The target is a bacterial polyketide cyclase.

Target sequence: MSIKVAITVKDSLEHVWECWTQPDHIKEWYHAADTWYVPSAESDFKEGGAFKTRMAAMDKSGAFDFAGTFTSIVKHERIAFTLDDGRKVLVKFEEDEDGINITEEFDAAPGQAPDAQQMGWQLILRSFKSYVEN

Starting nanobody, numbered sequentially along the chain: QVQLQESGGGLVQPGGSLRLSCAASGSISPLAFEGWYRQAPGKQREQVATIINGRNAYYADSVKGRFTISRDNAKNTVYLQMNSLKPEDTAVYYCNALKLGKNMIFKFSWGQGTQVTVSS

All structures and binding outcomes described here are computed predictions, not measurements.

## Round 1: Positions 52, 53 and 98

The nanobody takes Ile52 to Asn, Asn53 to His and Leu98 to Val, and the calculation strongly disfavors the result. Originally, Ile52 rests against target Leu123, Asn53 hydrogen-bonds to the backbone of target Asp34, and Leu98 covers target Ala116 and Met119. The variant cannot be placed reliably, perhaps because it offers the target's helix less hydrophobic surface. The starting sequence remains the working design.

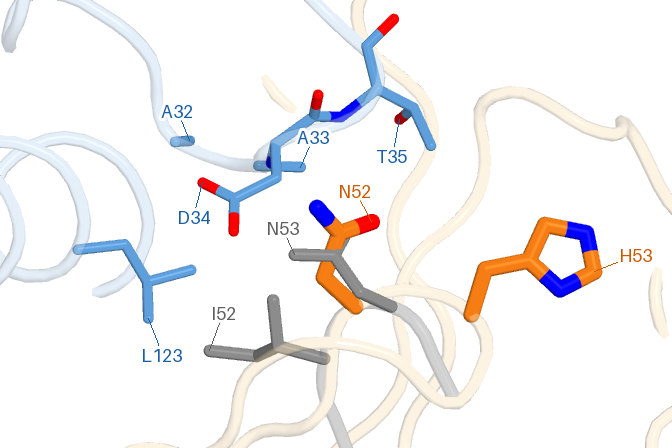
Ile52 to Asn and Asn53 to His near target Asp34 and Leu123, with old side chains gray, new ones orange and target residues blue. Throughout, dashed lines are the polar contacts of just the one model drawn; some don't hold up in repeat predictions, and the text doesn't count them.

## Round 2: Positions 100 and 106

In CDR3, Leu100 to Arg and Phe106 to Tyr underperform badly in silico. Arg100 still meets target Trp36 and Phe64, but brings a charge to an aromatic patch. Tyr106 keeps its helix contacts and loses target Ala32, while binder Met104 loses target Met55. New hydrogen bonds appear elsewhere in the loop, apparently without making up for the poorer packing.

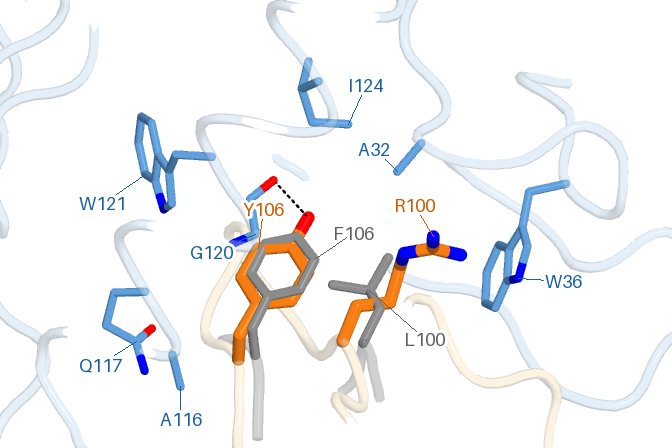
Phe106 to Tyr and Leu100 to Arg, with target Ala32, Trp36 and Trp121.

## Round 3: Positions 53, 98 and 106

Asn53 to Arg, Leu98 to Asn and Phe106 to Glu are together predicted to be very harmful. No dependable binding mode emerges. Phe106 normally nestles among target Ala32, Ala116, Gln117, Gly120 and Trp121, and burying a carboxylate in that largely nonpolar site is probably costly.

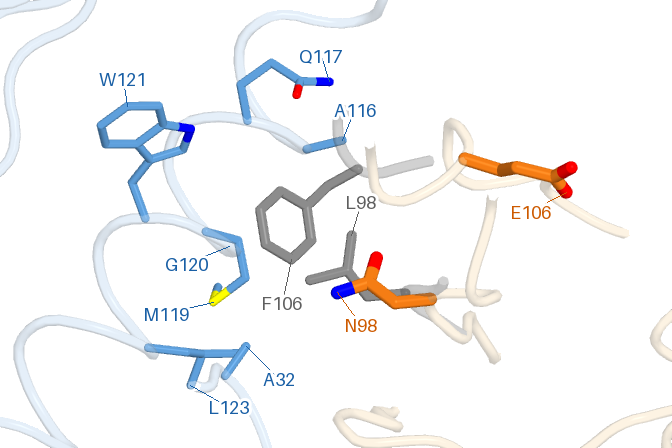
Phe106 to Glu and Leu98 to Asn, overlaid on the working design's pose near target Ala116, Met119 and Trp121.

## Round 4: Positions 31 and 105

With Leu31 to Ile and Ile105 to Gln, the design is inferior by the score. Residue 105 shifts from target Gln112 to Ala109, while residue 31 stays peripheral. Binder Ser29 gains a hydrogen bond to target Asp59, but Pro30 loses target Thr35 and Asp59, and Phe106 loses its backbone hydrogen bond to target Gln117. These indirect losses may explain the decline.

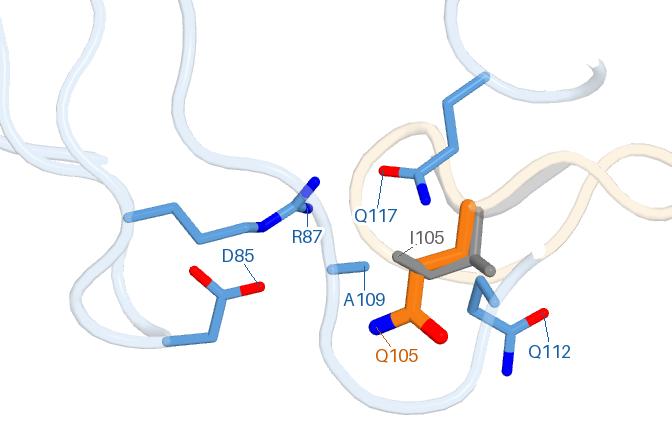
Ile105 to Gln beside target Ala109, Gln112 and Gln117.

## Round 5: Positions 33 and 103

Phe33 to Met and Asn103 to Gly are expected to enhance affinity, and both enter the working design. Met33 inherits the contact with target Met119, Gly103 keeps the backbone hydrogen bond to target Arg87, and binder Asn53 now reaches target Ala33. So little changes that the cause is unclear, though a flexible methionine or glycine could ease the fit.

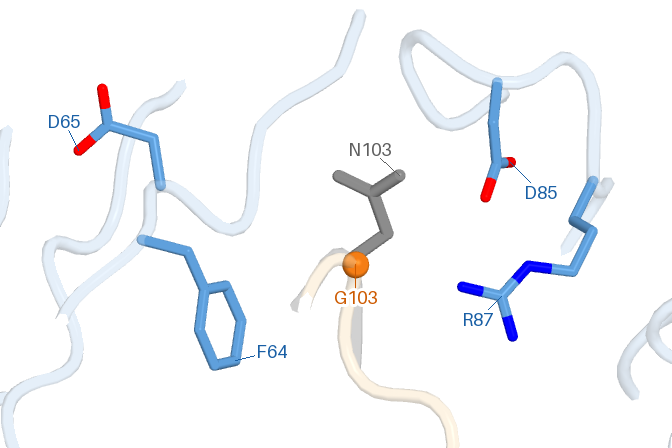
Asn103 to Gly near target Phe64 and Arg87.

## Round 6: Positions 53, 55 and 106

Asn53 to Gln, Arg55 to Asp and Phe106 to Trp leave the score about level, so they are not kept. Gln53 bonds backbone to backbone with target Asp34 and contacts Thr35. Trp106 fills much the same site as Phe, minus target Trp121, and binder Met33 gains target Leu123. Asp55 forfeits the salt bridge to target Asp34, which may cancel any benefit.

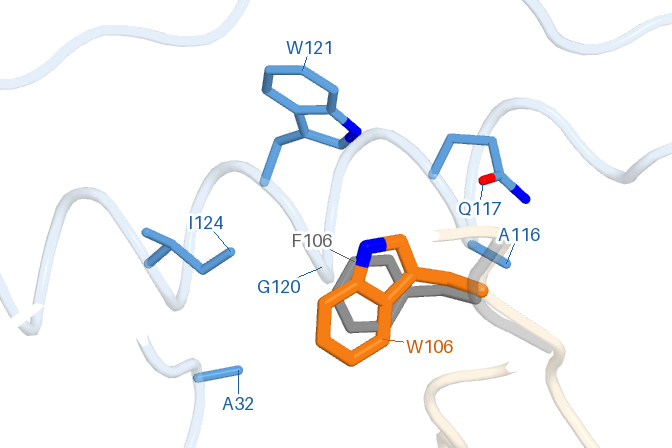
Phe106 to Trp among target Ala32, Gly120 and Trp121.

## Round 7: Positions 29 and 104

The pair Ser29 to Phe and Met104 to Leu is predicted to be harmless, with no gain to carry forward. Leu104 contacts the same target residues as methionine: Tyr30, Met55, Phe64, Phe66, Trp121 and Ile124. This hydrophobic pocket seems to accept either. Phe29 leans on target Thr35 and Asp59, where serine made only glancing contact nearby.

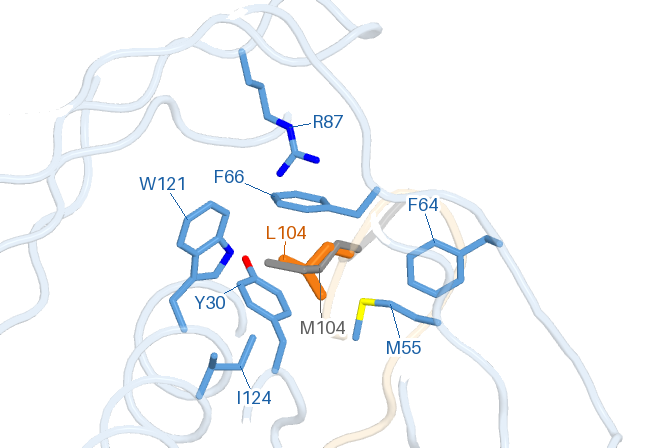
Met104 to Leu surrounded by target Tyr30, Met55, Phe66 and Trp121.

## Round 8: Positions 30, 101 and 106

The calculation is indifferent to Pro30 to Leu, Gly101 to Asn and Phe106 to Trp, and the working design stands. Leu30 only skims target Thr35, Trp36 and Ala57, where proline sits snugly. Residue 101 stays marginal, Trp106 sits as in round 6, and binder Met33 again reaches target Leu123. Small gains and losses may balance.

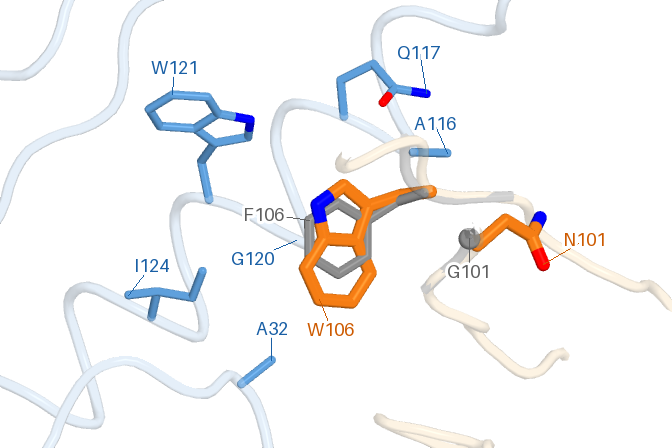
Phe106 to Trp and Gly101 to Asn, with target Ala116, Gln117 and Gly120.

## Round 9: Positions 53, 106 and 107

A variant with Asn53 to Gln, Phe106 to Trp and Lys107 to Arg outperforms the working design in silico and replaces it. Arg107 hydrogen-bonds to target Gln112, which lysine only grazes. Gln53 and Trp106 repeat their round 6 contacts, binder Ile52 gains target Ala33, and Arg55 adds a hydrogen bond to target His31. The advantage over round 6 could come from adding Arg107, keeping Arg55, or both.

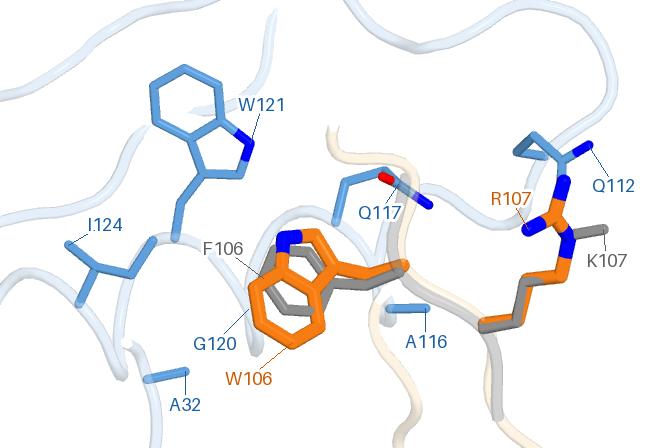
Phe106 to Trp and Lys107 to Arg near target Gln112, Ala116 and Gln117.

## Round 10: Positions 30, 98 and 106

Pro30 to Trp, Leu98 to Pro and Trp106 to Phe are expected to reduce affinity sharply. The modelled complex becomes too uncertain to read. Since earlier designs accommodate Phe106, suspicion falls on the other mutations: tryptophan may crowd the site by target Thr35, and proline may distort the base of CDR3.

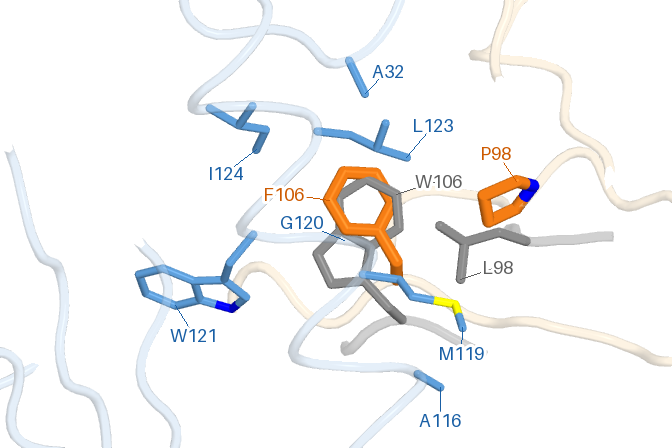
Trp106 to Phe and Leu98 to Pro beside target Ala116, Met119 and Gly120.

## Round 11: Positions 98 and 108

Changing Leu98 to Val and Phe108 to Val gives a design that is far inferior by the score. The original side chains both cover target Ala116 and Met119, with Phe108 extending to Asp115. Valines may be too short to reach this helix, though no trustworthy structure is available to show it.

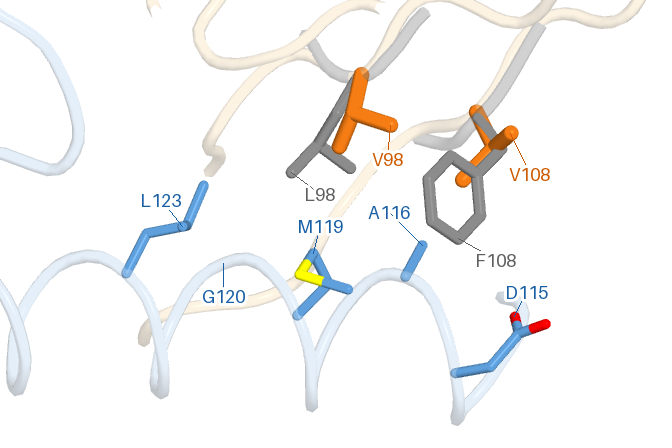
Phe108 to Val and Leu98 to Val, superimposed on the working design's pose by target Asp115, Ala116 and Met119.

## Round 12: Positions 100, 106 and 108

Leu100 to Met, Trp106 to Thr and Phe108 to Arg are heavily disfavored by the calculation, which finds no convincing placement. Both aromatic side chains beside target Ala116 give way to polar or charged ones. That seems more disruptive than putting methionine against target Trp36 and Phe64, but the effects cannot be separated.

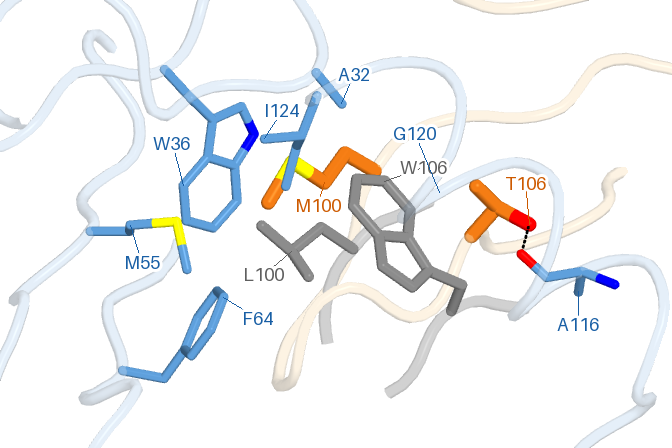
Trp106 to Thr and Leu100 to Met, with target Trp36, Phe64 and Ala116.

## Round 13: Positions 32, 52 and 53

Binder mutations Ala32 to Val, Ile52 to Val and Gln53 to His are predicted to be helpful, and all join the working design. Val32 presses against target Ala32 and Ala33, which the smaller alanine hardly reaches. Val52 and His53 preserve their predecessors' contacts, and Trp106 picks up target Ile124. Closer nonpolar packing is a plausible source of the gain.

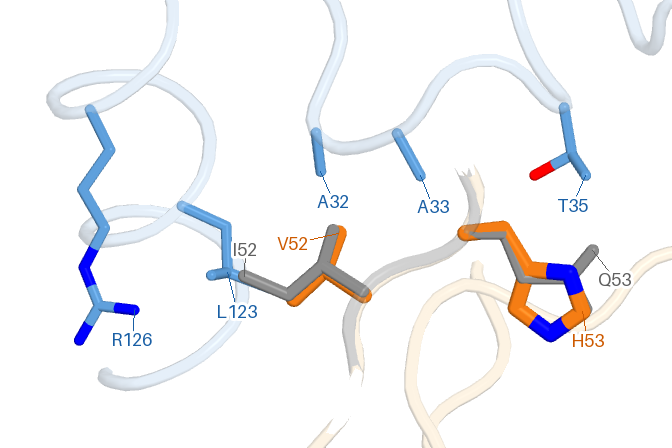
Ile52 to Val and Gln53 to His near target Ala33, Thr35 and Leu123.

## Round 14: Positions 53, 100 and 106

Combining His53 to Met, Leu100 to Ile and Trp106 to Asn makes the nanobody underperform severely in silico. Its position on the target is unresolved. Small, polar asparagine probably cannot replace tryptophan's broad contact with the helix, and isoleucine's branching may also fit target Trp36 and Phe64 less well.

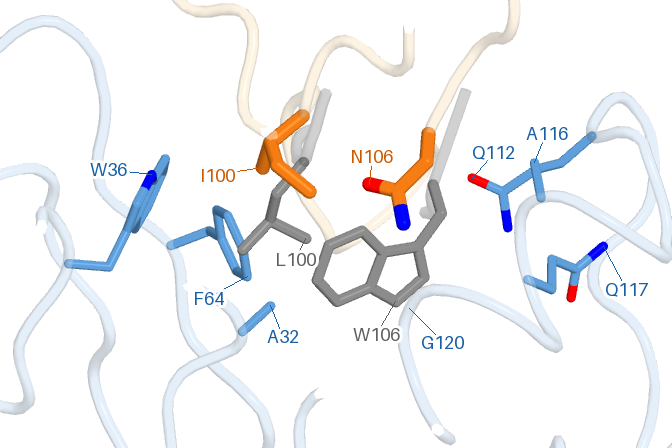
Trp106 to Asn and Leu100 to Ile, with target Trp36, Phe64 and Gly120.

## Round 15: Positions 102 and 103

The calculation disfavors Lys102 to Pro with Gly103 to Asp. Pro102, like lysine, only brushes the target, but Asp103 loses the backbone hydrogen bond to target Arg87. Binder Met104 also slips away from target Tyr30 and Met55, suggesting that a stiffer turn seats it less well in its pocket.

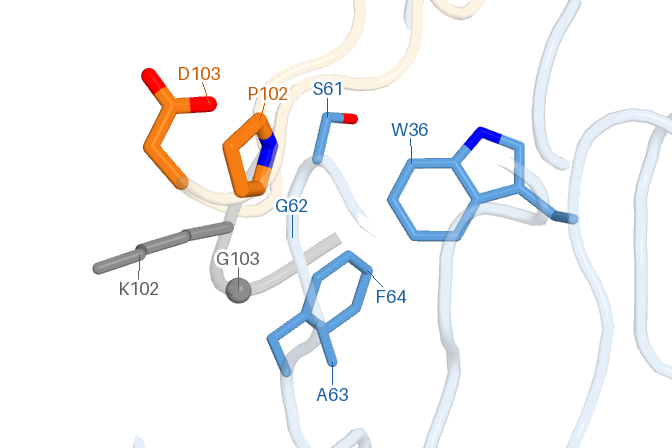
Lys102 to Pro and Gly103 to Asp beside target Gly62, Ala63 and Phe64.

## Round 16: Positions 101 and 108

Gly101 to Ala and Phe108 to Leu are expected to leave affinity about unchanged, and are not adopted. Residue 101 still makes little contact with target Phe64. Leu108 gives up target Asp115 and Ala116 but holds Met119, hinting that hydrophobic reach matters more here than an aromatic ring.

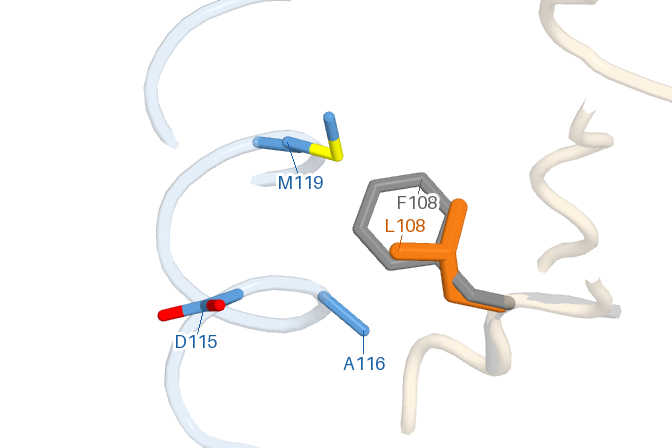
Phe108 to Leu near target Asp115, Ala116 and Met119.

## Round 17: Positions 33 and 106

Met33 to Val and Trp106 to Gln are predicted to be highly harmful. Met33 spans target Met119 and Leu123, and Trp106 lies along the same helix. Shortening one and making the other polar likely undermines that packing, although the new contacts cannot be assigned reliably.

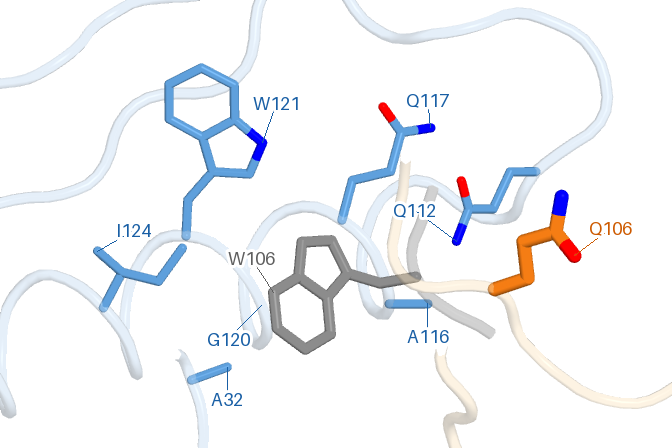
Trp106 to Gln among target Ala32, Gln117, Gly120 and Ile124.

## What this target wants

The best design comes from round 13 and is far superior to the start by the score. It carries Ala32 to Val, Phe33 to Met, Ile52 to Val, Asn53 to His, Asn103 to Gly, Phe106 to Trp and Lys107 to Arg.

Final sequence: QVQLQESGGGLVQPGGSLRLSCAASGSISPLVMEGWYRQAPGKQREQVATIVHGRNAYYADSVKGRFTISRDNAKNTVYLQMNSLKPEDTAVYYCNALKLGKGMIWRFSWGQGTQVTVSS

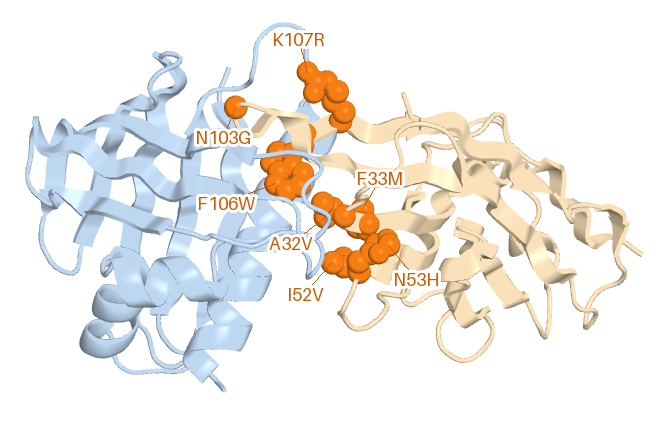
The final complex, with the target pale blue, the binder pale orange and side chains that differ from the start as orange spheres.

The predictions favor a hydrophobic CDR3 core. Binder position 104 suits Met or Leu in the target's aromatic-rich pocket, while Leu100 covers target Trp36 and Phe64. Along the target helix from Asp115 to Ile124, the preferred binder residues are Leu at 98, Trp or Phe at 106, and Phe or Leu at 108, supported by Met33 from CDR1.

Around that core, the favored design sets compact nonpolar side chains at 32 and 52 against target Ala33. Its polar links include Arg55 and the backbone of residue 53 to target Asp34, and the backbone of Gly103 to target Arg87.

The calculations argue against shrinking the core side chains, making them polar or charged, or stiffening the turn at 102 and 103. Every variant that replaces Leu98 or Leu100, or puts anything but Phe or Trp at 106, is strongly disfavored. Because the mutations always come in groups, each single-position preference remains an inference.